Designing a minibinder against an actinomycete ribonuclease H

The site on this ribonuclease H from Actinomycetes posed a mixed chemical problem: arginines and lysines lay among aromatic rings, with acidic groups close by. A binder had to accommodate both charges while covering nonpolar surface.

Target sequence: MSIVAAADGSSLRNPGPSGWAWYVDDEHWDAGGFATGTNNIGELTAVAELLAATAHLDEDLLILCDSRYVIDSLTSWLPGWKRRGWRKADGKPVKNAELMKRLDELMAGRRLRFEWVRGHAGHPLNERVDDLARAQARAWDLGQPIPGGPGWAGKRGADTGAETDDSEAPDALF

Starting binder, 75 residues: PELDLDEYDEDESEDEAYRRLYRRFRRAAREEGFGDEEIREVIRLYLEQYYDPDLSPDEEIRAFRAFLRARRAQQ

Co-folded model of the target and the binder:
């Protein structure tokens, strides 16, 4: 285990202006936002951006997340959703299916662990990403986007920009 | 249908609401006669296959109880 990162999302009116962030240290972090999303879309986006930014690394990745739903989605339910064509038993699509498909691709072949942390309980990395994501959501609410972070040097994204366009909300909300 | 007094937080509420709903699911499954091991599995199955975040917590609990009763009828 070599890299510990936090990931978080924020939505002002849920749904509404949203932000996402991931953070390892002051030299390795990023943040962004979009006009309309949810807290879950923001947090899932943060995990996706972290995975894309670290895809070139060989180290194990521990992801801290304050959403049990996000962790359960990615670690427990996603394989079943994939097998069933991204539909629930009642025939409705899985919520946020396109983002979940992207996450499935980004997680493939990675050595990942997720750890739940209690939000607002003083964990330094979680508090940092919460602040970063909220700042992005507020900037998007004002129509004045702010810069992200430095990312990770030597980043190799699986798909350059196609699925990370932050000007458009995912199709499904949660 | 009372919310838990200590755990209402509208701003970050999706995780807190999810965790509170999970506790309500556990209580409902226990009341329907499921044991502790089985409770985890039936909640996992419901959340994976039927969970609809657009439902209110009370609607979710009613849907979950219907799921539990249907599952027991198949056993």
């Amino acid at each position: 285990m070599s890299i510990v990162a936090a990931a978080d999302g924020s939505s002002l009116r849920n749904p509404g202006p949203s932000g996402w962030a991931w953070y390892v240290d002051d030299e390795h972090w990023d943040a962004g936002g979009f006009a309309t999303g949810t807290n879950n879309i923001g947090e899932l986006t943060a995990v996706a951006e972290l995975l894309a930014a670290t895809a070139h690394l060989d180290e194990d990745l521990l992801i801290l997340c304050d959403s049990r739903y996000v962790i359960d989605s990615l670690t427990s339910w996603l394989p079943g959703w994939k097998r069933r064509g991204w539909r629930k038993a009642d025939g409705k699509p899985v919520k946020n299916a396109e983002l979940m498909k992207r996450l499935d691709e980004l997680m493939a072949g990675r050595r990942l662990r997720f750890e739940w942390v209690r939000g607002h309980a003083g964990h330094p990395l979680n508090e940092r990403v919460d602040d970063l994501a909220r700042a992005q959501a507020r900037a998007w609410d004002l129509g004045q986007p702010i810069p992200g972070g430095p990312g990770w040097a030597g980043k190799r994204g699986a798909d350059t920009g196609a699925e990370t366009d932050d000007s458009e909300a995912p199709d499904a909300l949660f | 249908p009372e919310l838990d007094l200590d755990e209402y937080d509208e701003d970050e509420s999706e995780d807190e609401a999810y965790r509170r709903l999970y506790r309500r699911f556990r209580r409902a499954a226990r009341e329907e006669g499921f044991g502790d091991e089985e409770i985890r599995e039936v909640i996992r199955l419901y959340l994976e296959q039927y969970y609809d975040p657009d439902l209110s917590p009370d609607e979710e609990i009613r849907a979950f109880r219907a799921f539990l009763r249907a599952r027991r009828a198949q056993q």

All structures and effects on binding described here came from computational prediction, not from experiments. Each mutant was built on the best design so far, called the reference, and compared with it. Replacements always refer to the binder.

Mutant 1 combined D15N and R19Y in helix 1. Asp15 had touched the target's Asp66 and Ser67 and hydrogen-bonded to its Arg68 backbone, while Arg19 lay against target Trp116. The pair was predicted to weaken binding. No reliable bound arrangement emerged, so neither replacement could be singled out.

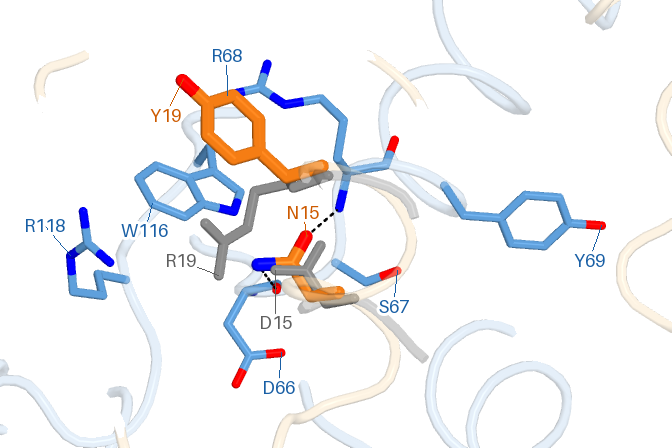
D15N and R19Y near target Ser67, Arg68 and Trp116, with old side chains gray, new ones orange and target residues blue. In every panel, a dashed line is a polar contact in that particular model; a bond that most other predictions lack is treated as absent in the text.

Mutant 2 carried E12D and Y50L. Glu12, in a loop, had no lasting target contact; Tyr50 in helix 2 rested on target Ala89. It came out behind in the prediction, with its placement uncertain. Losing the ring may have removed useful packing.

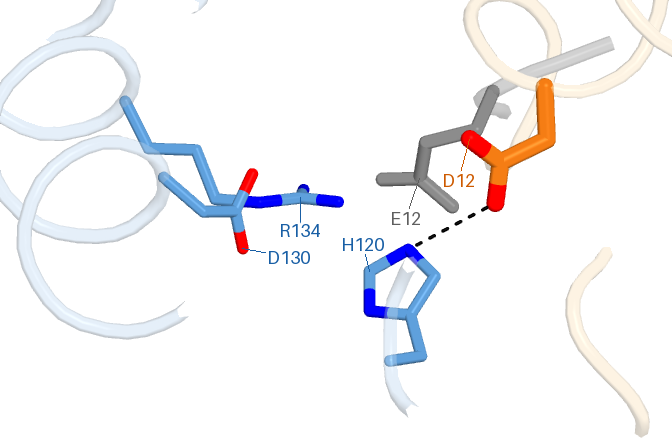
E12D with target His120, Asp130 and Arg134.

Mutant 3 introduced Y22R in helix 1 and L45R in helix 2, where neither original residue had consistently touched the target. It was predicted to strengthen binding greatly and became the reference. Arg22 formed a salt bridge with target Asp72, while Arg45 found no partner. The new charge pair was the likeliest explanation, although it was never tested alone.

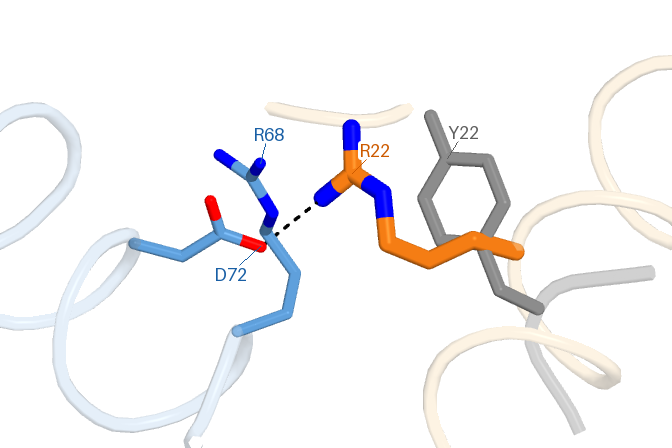
Y22R with target Arg68 and Asp72.

Mutant 4 shortened side chains through R19T and E48D. Arg19 had lain against the target's Arg68 and Trp116; Glu48 in helix 2 had contacted its Trp77, Gly80, Trp81 and Arg84. Affinity was expected to fall sharply. Thr19 only grazed Arg68, and Asp48 kept the Trp81 hydrogen bond and Arg84 salt bridge but left Trp77 and Gly80. Side-chain reach probably mattered alongside charge.

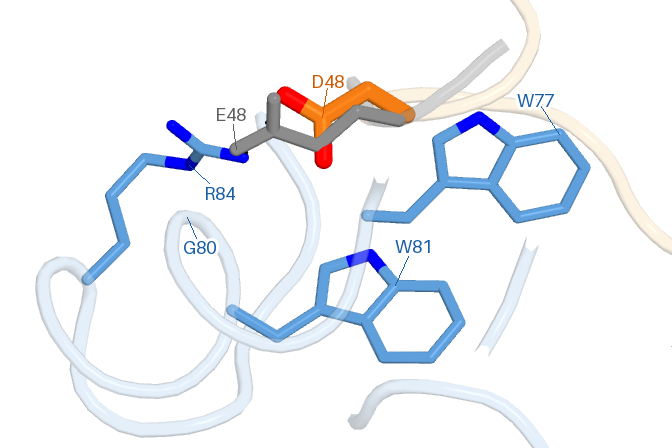
E48D with target Trp77, Gly80, Trp81 and Arg84.

Mutant 5 brought together D15Y, R44M and L47W. Asp15 had hydrogen-bonded to the target's Arg68 backbone and Trp116; in helix 2, Arg44 had brushed its Ser76 and Trp77, and Leu47 had leaned on Trp77. The combination was predicted to impair binding severely. It had no dependable placement, perhaps because the bulky rings crowded the interface.

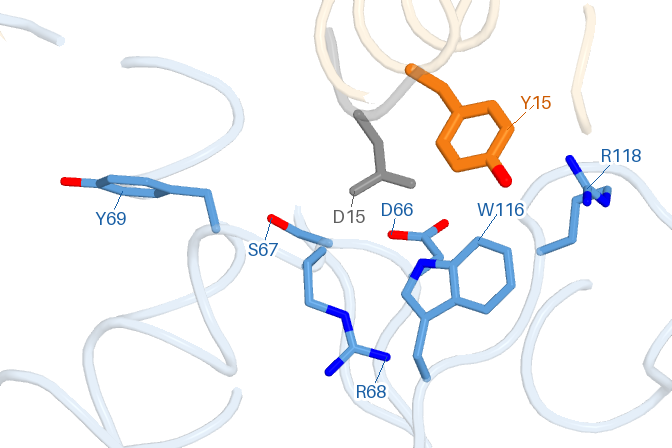
D15Y, laid onto the earlier design's pose, near target Ser67, Arg68 and Trp116.

Mutant 6 contained Y8D, Q49L and P53M. Tyr8 had no regular partner, Gln49 in helix 2 shared a backbone hydrogen bond with target Ala89, and the loop residue Pro53 touched target Lys95 and Phe174. The prediction put it behind the reference. Leu49 preserved the backbone bond, but neither Asp8 nor Met53 engaged the target. Losing proline's contacts and rigidity was a plausible cause.

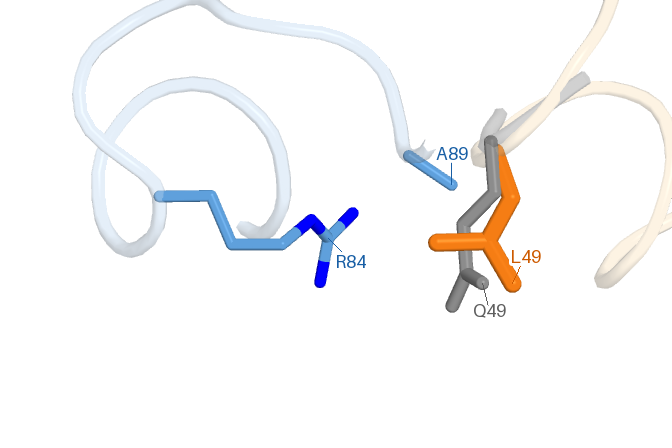
Q49L with target Arg84 and Ala89.

Mutant 7 paired Y18F with R19K in helix 1. Tyr18 had nestled among the target's Arg68, Tyr69, Asp72 and Trp77, hydrogen-bonding to Asp72; Arg19 had contacted its Arg68 and Trp116. Conservative as they were, the replacements were expected to reduce affinity greatly. No trustworthy complex emerged, suggesting that a ring and a positive charge alone were insufficient here.

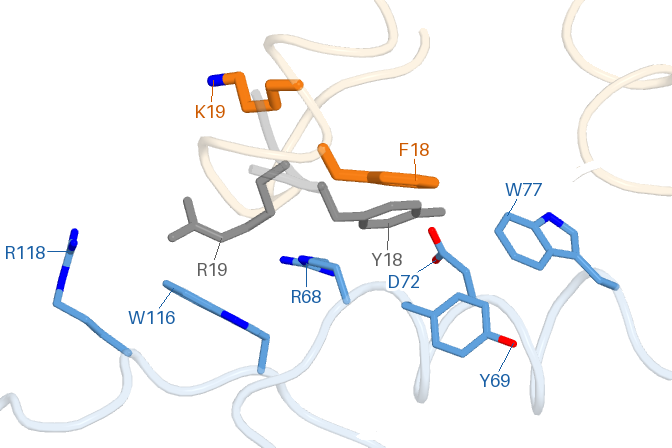
Y18F and R19K near target Arg68, Asp72, Trp77 and Trp116.

Mutant 8 tested Y18F with L3I. Loop residue Leu3 had no sustained target contact, whereas Tyr18 had its hydrogen bond to target Asp72. This mutant came out far behind in the prediction. Phe18 still met the target's Arg68, Tyr69 and Trp77 but lost Asp72. Since Ile3 also stayed clear of the target, the missing hydroxyl was the probable cause.

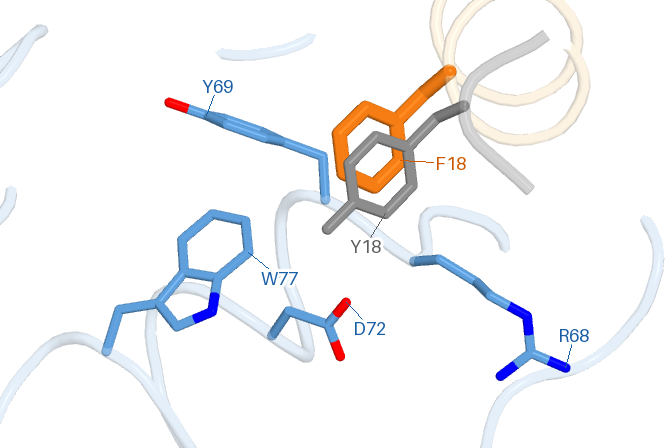
Y18F with target Arg68, Tyr69, Asp72 and Trp77.

Mutant 9 joined L47G and Q49L in helix 2. Leu47 had rested on target Trp77, and Gln49 had bonded to the target's Ala89 backbone. Binding was predicted to improve, making this the reference. Leu49 kept that bond and added nonpolar contact with target Arg84 and Ala89. Gly47 scarcely reached Trp77, but binder Tyr51 now touched it. Leucine's packing and the space freed by glycine may both have helped.

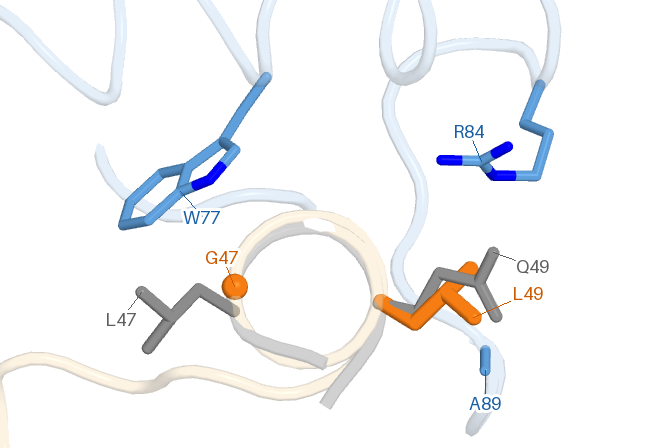
Q49L and L47G with target Trp77, Arg84 and Ala89.

Mutant 10 carried D9L and D15R. Asp9, in a loop, had no stable partner; Asp15 had hydrogen-bonded to the target's Arg68 backbone and Trp116. The changes were expected to reduce affinity. Leu9 remained unengaged, while Arg15 traded those bonds for salt bridges with target Asp8, Glu43 and Asp66. The added contacts did not explain the decline, though the original bonds may have been worth more.

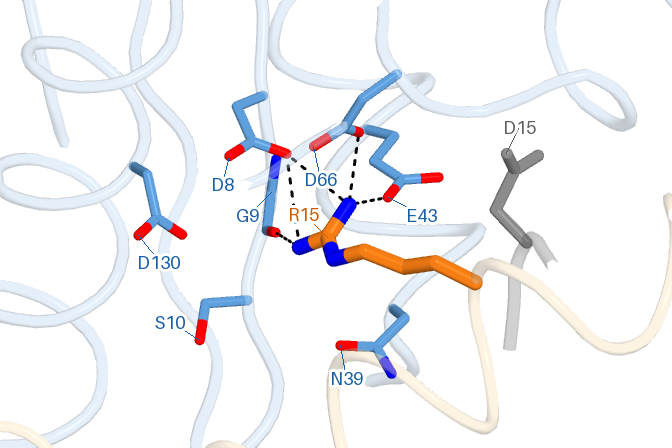
D15R near target Asp8, Gly9, Glu43 and Asp66.

Mutant 11 combined Y18L and R19Q. Tyr18 had touched the target's Arg68, Tyr69 and Asp72, and Arg19 its Arg68 and Trp116. Predicted binding weakened drastically, and the binder could not be placed with confidence. Removing both the aromatic ring and the guanidinium group probably cost helix 1 its grip.

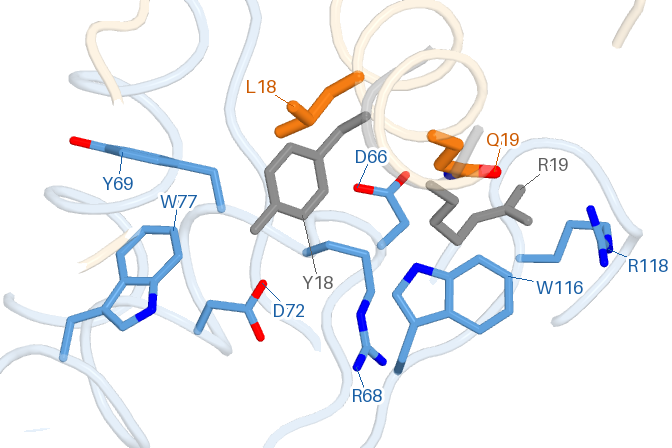
Y18L and R19Q near target Arg68, Tyr69, Asp72 and Trp116.

Mutant 12 introduced G47L and L49E. Gly47 had been at the fringe of target Trp77, and Leu49 had covered target Arg84 and Ala89. It finished behind in the prediction. Leu47 regained Trp77, but binder Glu48 lost target Gly80. Glu49 kept the backbone bond and touched Arg84 without a salt bridge, yet no longer packed against Ala89. A nonpolar residue seemed better suited there.

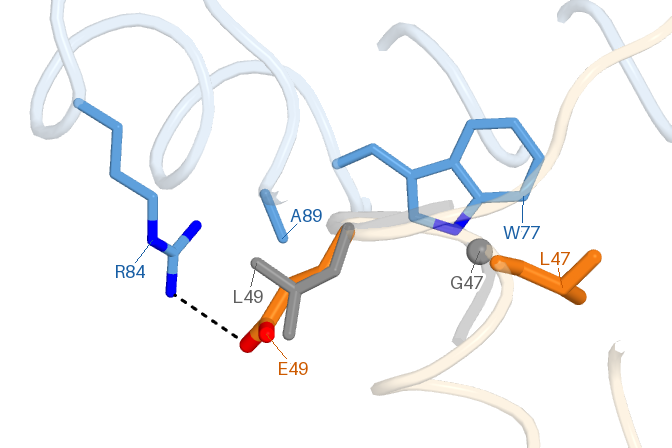
L49E and G47L with target Trp77, Arg84 and Ala89.

Mutant 13 paired D15N with L49A. Asp15 had bonded to the target's Arg68 backbone and Trp116; Leu49 had lain on its Arg84 and Ala89. The pair was predicted to impair binding. The binder shifted, Asn15 bonded to target Glu43 and Asp66 instead, and Ala49 retained only the backbone bond. Both replacements may have loosened the fit.

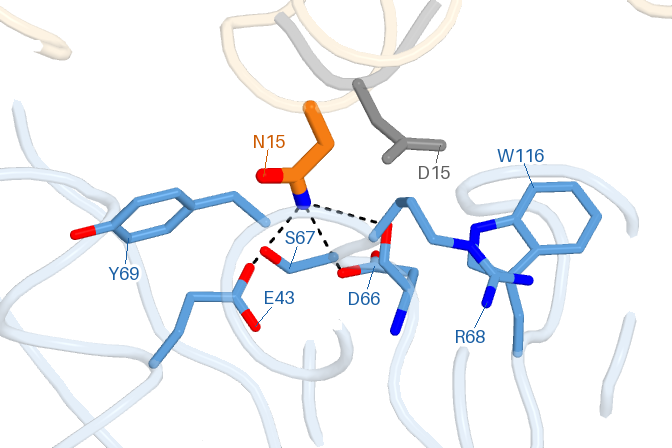
D15N near target Glu43, Asp66, Arg68 and Trp116.

Mutant 14 made I43V in helix 2, with D58A and A66R in helix 3. None of the original residues had persistently contacted the target. The mutant was expected to enhance affinity and became the reference. The new side chains also stayed off the interface, but binder Arg44 gained a hydrogen bond to the target's Ser76 backbone. Any benefit was presumably indirect, and the contacts did not reveal its source.

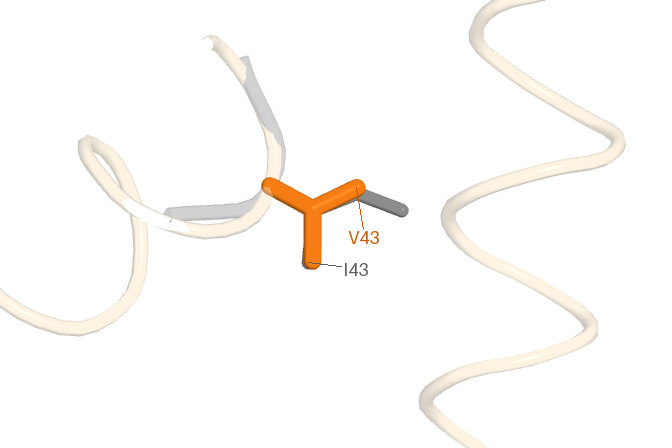
I43V, with no target residue close enough to be drawn.

Mutant 15 combined E14Q, D15H and R44S. Glu14 in helix 1 had hydrogen-bonded to the target's Asn14 and Asn39, Asp15 to its Arg68 backbone and Trp116, and Arg44 to its Ser76 backbone. Binding was predicted to weaken greatly. The binder moved: Gln14 kept its hydrogen bonds, His15 turned to target Glu43, and Ser44 lost Ser76. The forfeited bonds and negative charges probably contributed.

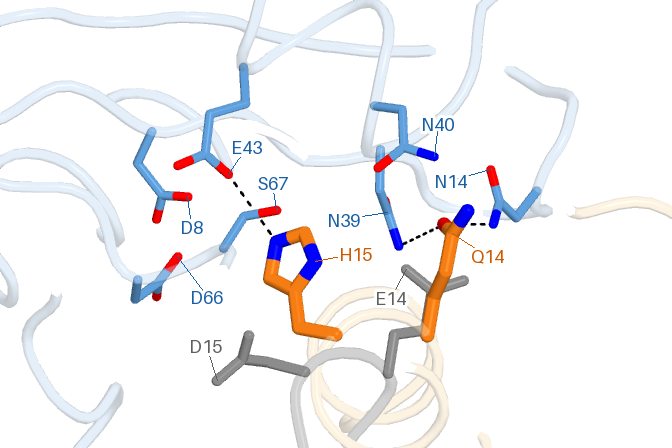
D15H and E14Q near target Asn14, Asn39, Glu43 and Ser67.

The best design was mutant 14, carrying Y22R, I43V, L45R, L47G, Q49L, D58A and A66R. It came out far ahead of the start in the prediction, with a confidently modelled interface.

Final sequence: PELDLDEYDEDESEDEAYRRLRRRFRRAAREEGFGDEEIREVVRRYGELYYDPDLSPAEEIRAFRRFLRARRAQQ

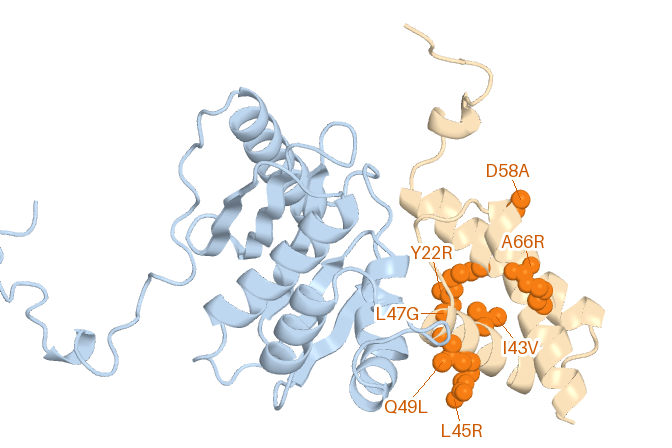
The final complex, with the target pale blue, the binder pale orange and side chains that differ from the start as orange spheres.

Although replacements were always tested in groups, the predictions favored a consistent pattern. In helix 1, they favored Tyr18 and Arg22 both engaging target Asp72, a short acid at 15 bonding to the target's Arg68 backbone and Trp116, and Arg19 against that same tryptophan despite nearby target Arg118. Binder Glu14 bonded to target Asn14 and Asn39.

In helix 2, they favored Arg44 reaching target Ser76, a full-length glutamate at 48 spanning target Trp77 to Arg84, and leucine at 49 against target Ala89, accompanied by glycine at 47. Binder Tyr50, Tyr51, Pro53 and Asp54 extended the interface across the target's Ala89, Tyr69 and Lys95.

The predictions argued against removing the Tyr18 hydroxyl, shortening Arg19, Glu48 or Leu49, and replacing Asp15, even with a residue that formed new salt bridges.